# Review of an antibody Fv against a sea cucumber SRCR domain

The binder covered a largely charged surface of an SRCR domain-containing protein from Stichopus japonicus: a helix with exposed aromatic side chains, acidic loops beside it, and a short basic stretch. All structures and binding effects described here were computed, and none was measured.

Target sequence: MTLRRGSNRGRVGGVRRLGGCRPILLTQHDILKVLLSTATLHPNIRLAGGDLHRKGRVEVLLDGEWGTICDDDWDYNDAFVFCRQLGFKDVDKVRRDAFFGEGTGQIFIDGIECDGTERSITDCPYTSNHNCIHSEDAGVVCTSGKRLD

Starting design: VH: DVQLQESGPSLVKPSQTLSLTCSVTGDSDFDGVVSWIRKFPGNRLEYMGYVKYKSRTHYNPSLKSRISITRDTSKNQYYLDLNSVTTEDTATYYCANQPLAYWGQGTLVTVSA VL: DIVLTQSPATLSVTPGNSVSLSCRASQSVPRLLHWYQQKSHESPRLLIKFASFSVSGIPSRFSGSGSGTDFTLSINSVETEDFGMYFCQQTYKRQLTFGGGTKLEIK

The two are predicted to dock like this:
């Protein structure tokens, strides 16, 4: 399954074709899982460990693997960028201390300092050199409304 | 639904320390980031500073030598100390959450001999 | 310091008419500009964040626009409960500042 990163998905009110109008799903079971999740899929970010698609531990795909963000300096502006990147209007709650459970893999990002208007969480200044552990994984609860822009 | 409430003295003498408390209720999972803002006579607003996770602070440079913002997470209380006050510090003091969506009711503090 | 200049200082309007309030920054603050309302004897409330993003619970007649140095708060069809003070605030470069305010009053 391959998705292209680009600005055109948010403008698909006139819906651009995704790979010749075929879904990228391989099986009926996989298609059903995607449909039942109802979460907005973004290939480079996700929420995990929550009971709803709008909340969970913040995870990013970097260098071909999923990892987490350290909650050091994790604040409203950072969460706002993340929730909007996922297609939600706003942030309901900022979460710290692995509120949605500890992730696995690498902790990619520490000291993140978004202005709040970045289009992608990885466009914000951050450091990769940290001493964080997964009990410090960042999380968020996004609001239930979708962005219109 | 988070609620913030300022408390402390309404009258402080010049050269003393102004000490205020912000009590946060109504949200057991409040994220612990509180800002302090004051409104002078004449409707001018001044951002004073904030305290956030791991007790990190940011202060308005104009106040940096006199201000301290601290917290007690076990009580969900947030404290403002402003040292060496003058009559110019007479204002209504507010605490607010991030992103300043919920503000306390404000408390008027008069600095007068 | 980033100075925010709000104009006009006072704006008189008949309910039902639309108005625009201006906030000009002394240097660019990209879209890191927010709008607040404060009615007499009330706390400020956030109306618009990041220049144009809506805030839950705020009537849709409030909208914001602009970027860089020139920002506008628009109130379409002013209602009697809208009278009071309006402040802009910037959050760029950690030196958070407020504008001097615009008083919206009945004509």

Numbering is sequential along each chain, and residues without a VH or VL label belong to the target. At the start, VH faced Lys93, Arg95 and the acidic loop around Asp73, while VL covered Phe80, Arg84 and the loop from Asp115 to Thr117. Both chains met at Tyr76. Each candidate was made from the baseline, meaning the best design up to that point.

1. VL Thr91 to Tyr and VL Tyr92 to Arg changed two CDR-L3 residues that had no steady contact with the target. The candidate was predicted to bind more tightly and became the baseline. VL Tyr91 rested against Asn77, while VL Arg92 found no lasting partner. Nearby, VL Arg94 gained salt bridges to Asp75 and Asp78 and a hydrogen bond to the Asp73 backbone, although VL Phe50 left Thr117. Added packing and positive charge near an acidic surface may both have helped.

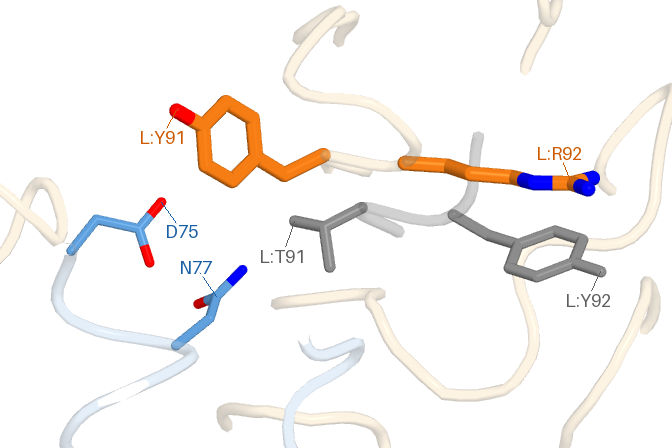
VL Thr91 to Tyr and VL Tyr92 to Arg near Asp75 and Asn77, with old side chains gray, new ones orange and target residues blue. These views use one predicted model apiece and draw its polar contacts as dashes; a bond that most other predictions lack is treated as absent in the text.

2. VH Asp27 to Gln replaced a salt-bridge partner of Lys93, and VL Pro30 to His replaced a residue that grazed Asp115. This pair was predicted to bind far more weakly and was dropped. The complex could not be modelled reliably, so lost charge pairing and a less rigid CDR-L1 were only possible explanations.

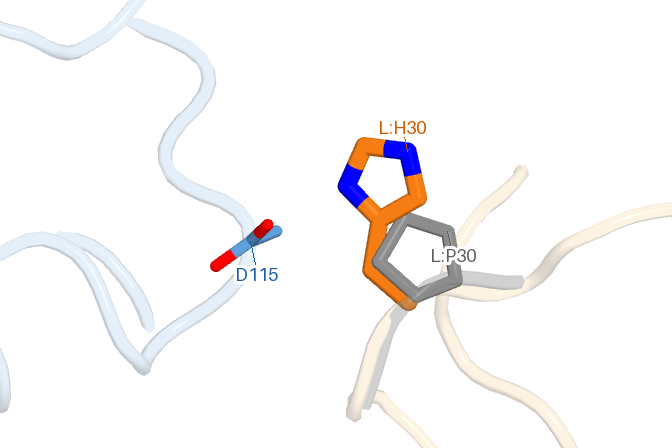
VL Pro30 to His beside Asp115, laid onto the baseline pose.

3. VH Lys52 to Arg, VH Gln98 to Glu and VL Arg94 to His came together. The lysine had paired with Asp73, and the glutamine had lain against Asp75 and Tyr76. The arginine had bridged to Asp75, Asp78 and Glu113 and bonded to the backbones of Asp73 and Ile112. Predicted to bind more tightly, this candidate became the baseline. VH Glu98 formed a salt bridge with Arg96 and a hydrogen bond to the Tyr76 backbone, and VL Leu32 reached Asn77. Since VH Arg52 and VL His94 only brushed the target, the glutamate plausibly made up for the lost bridges.

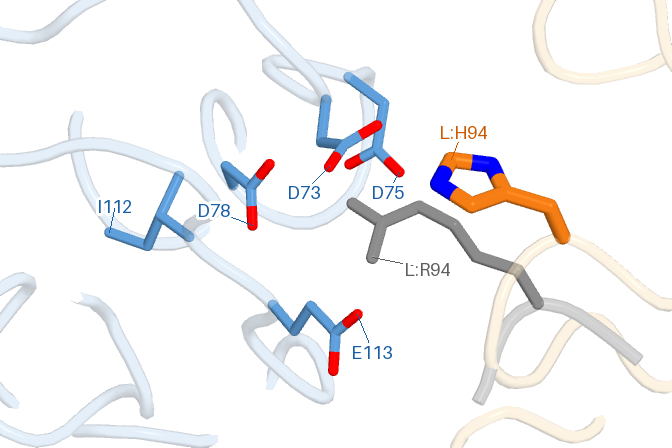
VL Arg94 to His among Asp73, Asp75, Asp78, Ile112 and Glu113.

4. VH Asp29 to Glu lengthened a residue that held Arg95 by a salt bridge and a backbone hydrogen bond, while VL Pro30 to Leu altered a contact with Asp115. The result was predicted to bind much more weakly, and the baseline stood. The binder shifted: VH Glu29 kept the hydrogen bond and met Phe99 but lost the bridge, VL Leu30 scarcely reached Asp115, and VL Leu32 left Asn77. A new bridge from VH Arg56 to Asp73 apparently did not compensate.

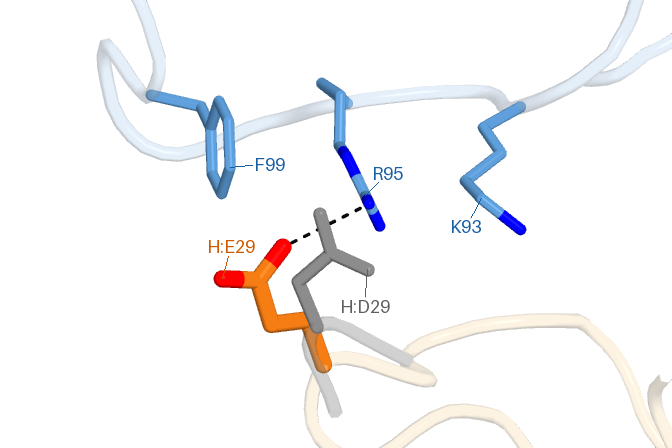
VH Asp29 to Glu with Lys93, Arg95 and Phe99.

5. VH Val33 to Gln, at a marginal contact with Arg96, accompanied VL Lys49 to Tyr and VL Phe50 to Glu. The framework lysine had bonded to Tyr76 and paired with Asp90, and the phenylalanine had nestled among Tyr76, Asn77, Phe80, Asp115 and Gly116. The candidate was predicted to bind far more weakly and was set aside. No dependable pose emerged, but removing a salt bridge and putting a carboxylate in an aromatic site were both likely costs.

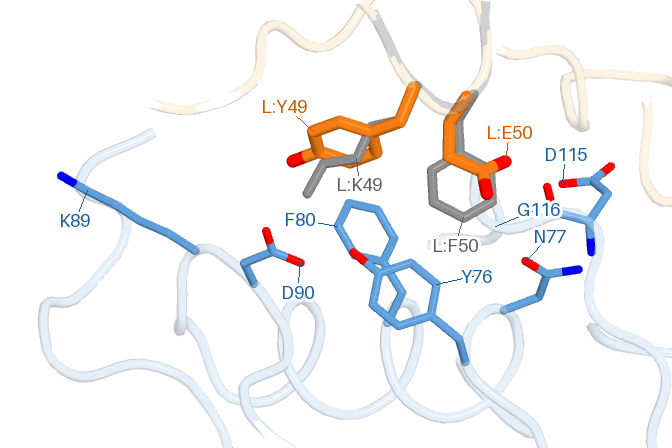
VL Phe50 to Glu and VL Lys49 to Tyr near Tyr76, Phe80, Asp90 and Asp115, laid onto the baseline pose.

6. VH Asp29 to Ala removed the acid paired with Arg95, and VL Arg31 to Tyr changed the residue lying on Thr117. The design was predicted to bind more weakly, so neither edit was kept. VL Tyr31 still met Thr117, but VH Ala29 touched Phe99 in place of Arg95. The bridge to Lys93 also disappeared, as did CDR-L1 contacts with Asp115 and Asn77. A looser hold on the basic strand probably contributed.

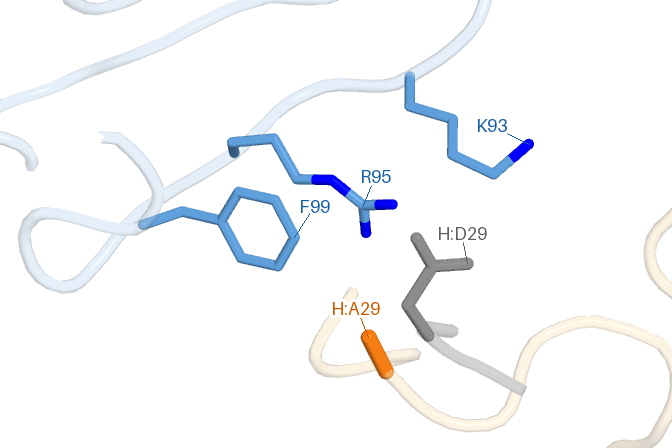
VH Asp29 to Ala with Lys93, Arg95 and Phe99.

7. VH Asp29 to Ile, VH Glu98 to His and VH Pro99 to Ser replaced the partners of Arg95 and Arg96 and both CDR-H3 contacts with Tyr76. This combination was predicted to bind far more weakly and went no further. Its placement was uncertain, though losing two acids opposite neighbouring arginines offered a reasonable explanation.

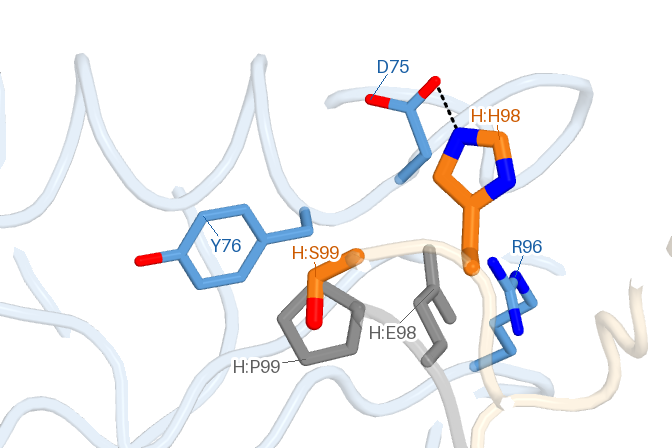
VH Glu98 to His and VH Pro99 to Ser with Asp75, Tyr76 and Arg96.

8. VL Lys93 to Tyr and VL His94 to Asn changed residues that skimmed the target, the first at Glu113 and the second at Asp73 and Asp75. The baseline stayed, as the candidate was predicted to bind more weakly. Neither new residue made steady contact. VH Asp27 switched from Lys93 to Arg95, and VH Asp31 gained a backbone hydrogen bond to Arg96 but approached the like-charged Asp97. Contacts with Asp71 and Asp115 were lost. Less positive charge near the acidic loops may have mattered.

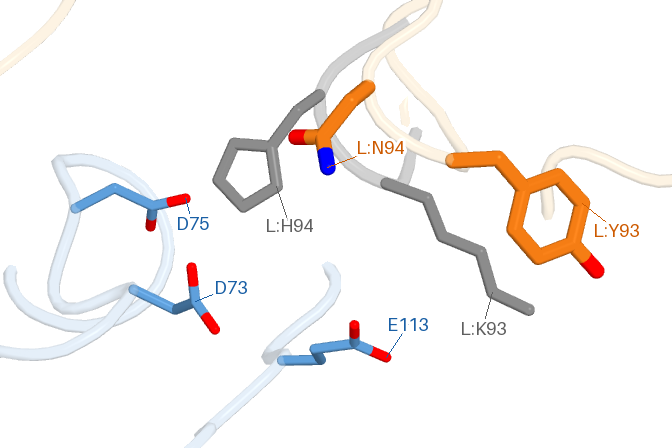
VL Lys93 to Tyr and VL His94 to Asn with Asp73, Asp75 and Glu113.

9. VH Arg56 to Lys altered the salt-bridge partner of Asp72, and VL Leu32 to Tyr enlarged a residue touching Asn77 and Asp115. With these edits the Fv was predicted to bind more weakly, and both were discarded. VL Tyr32 kept its contacts and added a hydrogen bond to Asn77, but VL Pro30 left Asp115. The shorter VH Lys56 barely reached Asp72, a loss that perhaps outweighed the new bond.

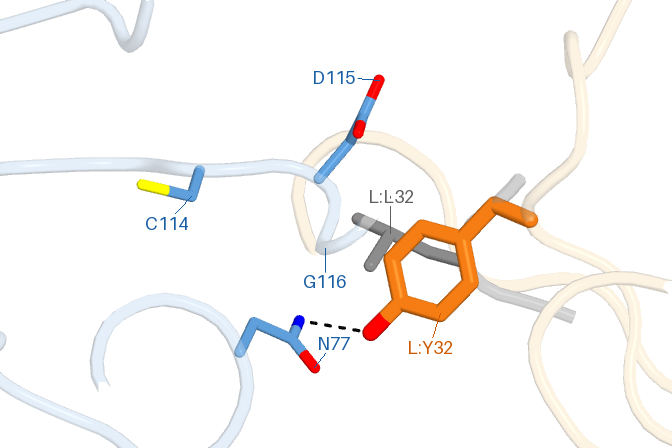
VL Leu32 to Tyr with Asn77, Cys114, Asp115 and Gly116.

10. VH Asp29 to Gly removed the side chain facing Arg95, while VL Phe53 to Leu removed a ring lying against Phe80 and Arg84. The candidate was predicted to bind more weakly and was not retained. VH Gly29 made no steady contact, VH Asp27 touched Lys93 without bridging it, and VL Leu53 reached only Phe80. Either edit could have been responsible.

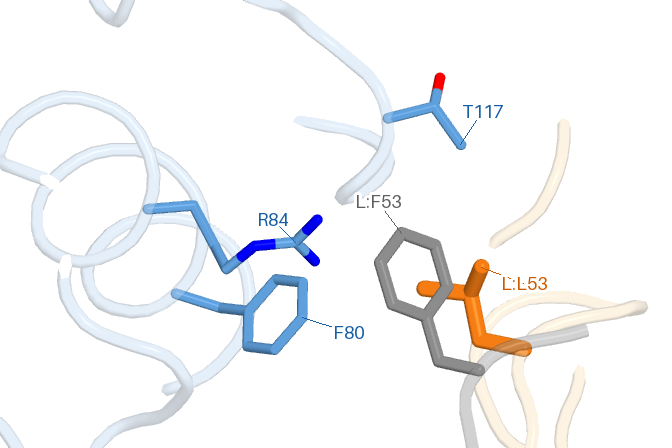
VL Phe53 to Leu with Phe80, Arg84 and Thr117.

11. VH Asp31 to Tyr enlarged a residue in faint contact with Val94, Arg95 and Arg96, and VL Leu32 to Gly removed the side chain on Asn77 and Asp115. Predicted to bind more weakly, the design left the baseline unchanged. VH Tyr31 reached Phe99, but VH Asp29 lost its backbone bond to Arg95 and VL Gly32 only grazed Asp115. The new aromatic contact seemed insufficient to repay those losses.

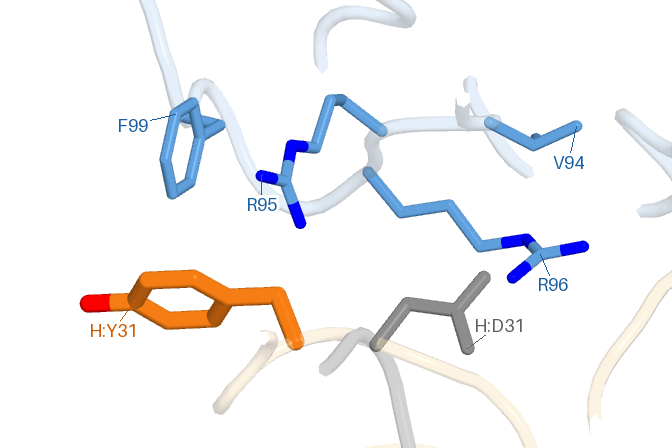
VH Asp31 to Tyr with Val94, Arg95, Arg96 and Phe99.

12. VH Tyr53 to Ile and VH His58 to Arg both lay in CDR-H2. The tyrosine had bonded to the Asp71 and Asp72 backbones and leaned on Asp71 and Arg96, whereas the histidine had no steady partner. This candidate was predicted to bind more tightly and took over as the baseline. VH Ile53 sat against Arg96 and Asp97, and VH Arg58 bridged to Asp73. Packing also appeared between VH Arg52 and Arg96, VH Glu98 and Val94, and VL His94 and Asp73. The new charge pair and closer fit probably outweighed the lost hydrogen bonds.

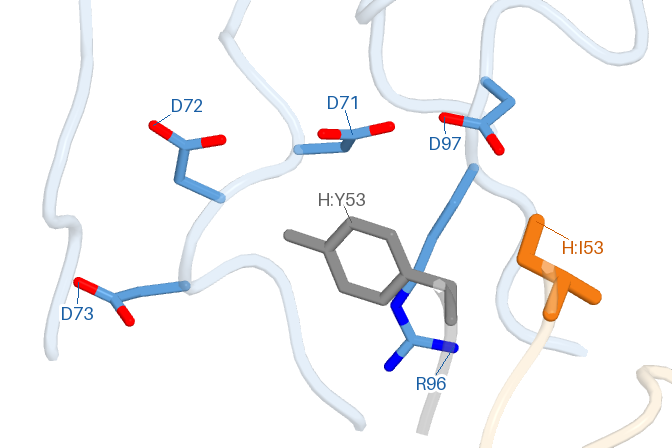
VH Tyr53 to Ile with Asp71, Asp72, Asp73, Arg96 and Asp97.

13. VH Pro99 to His and VL Arg31 to Gly changed residues resting on Tyr76 and Thr117, respectively. The candidate was predicted to bind about as tightly as the baseline, which was kept. VH His99 still covered Tyr76, VH Glu98 traded Val94 for Asp75, and CDR-L1 loosened from Asp115 and Thr117. Those loop contacts may have been dispensable, or the two edits may have offset each other.

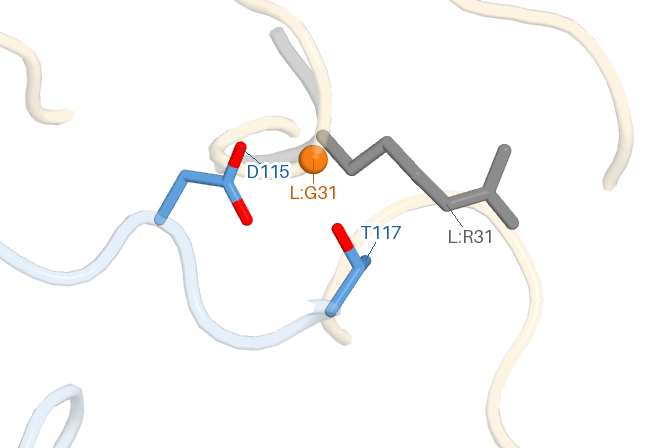
VL Arg31 to Gly with Asp115 and Thr117.

14. VL Leu32 to Asp, VL Phe50 to Leu and VL His94 to Tyr spanned all three VL CDRs. The leucine had touched Asn77 and Asp115, the histidine Asp73, and the phenylalanine Tyr76, Asn77, Phe80 and Gly116. The result was predicted to bind far more weakly and was dropped. Without a trustworthy pose, the likeliest causes were an acid placed near Asp115 and the loss of a ring against the helix.

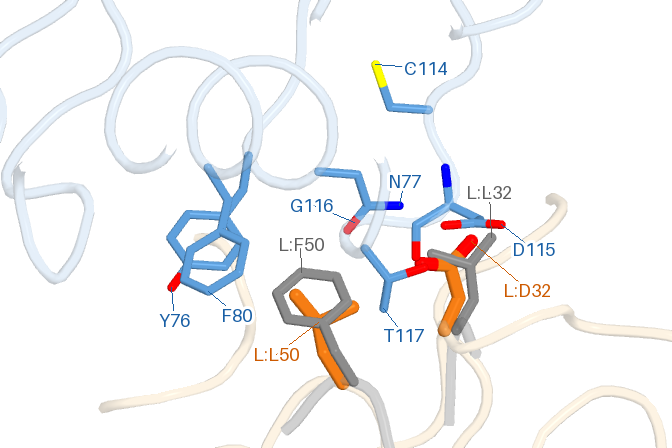
VL Phe50 to Leu and VL Leu32 to Asp near Tyr76, Asn77, Phe80 and Asp115, laid onto the baseline pose.

Candidate 12 was the best overall, carrying its own edits and those of candidates 1 and 3. It was predicted to bind far more tightly than the starting design, with a confidently modelled interface.

Final design: VH: DVQLQESGPSLVKPSQTLSLTCSVTGDSDFDGVVSWIRKFPGNRLEYMGYVRIKSRTRYNPSLKSRISITRDTSKNQYYLDLNSVTTEDTATYYCANEPLAYWGQGTLVTVSA VL: DIVLTQSPATLSVTPGNSVSLSCRASQSVPRLLHWYQQKSHESPRLLIKFASFSVSGIPSRFSGSGSGTDFTLSINSVETEDFGMYFCQQYRKHQLTFGGGTKLEIK

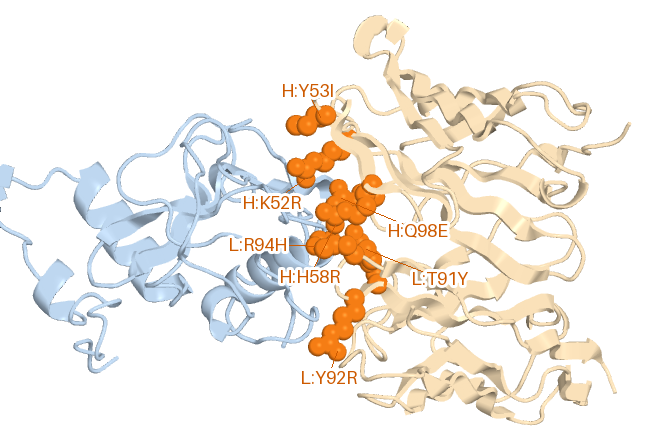
The whole final complex, with the target pale blue, the binder pale orange and side chains that differ from the start as orange spheres.

The predictions favored matched charges around a packed centre, although no edit was tested alone. The basic stretch suited acids: VH Asp27 opposite Lys93, VH Asp29 at Arg95 and VH Glu98 opposite Arg96. Asp72 and Asp73 suited the long, positive VH Arg56 and VH Arg58, and Asp90 paired with VL Lys49. The helix suited aromatic or hydrophobic side chains, supplied by VL Leu32, VL Phe50, VL Phe53 and VL Tyr91, while VH Pro99 and VL Arg31 showed some room for change. The predictions weighed against replacing VH Asp29, even with glutamate, against replacing VL Pro30, and against shrinking the VL side chains on the helix or putting acids at VL positions 32 and 50.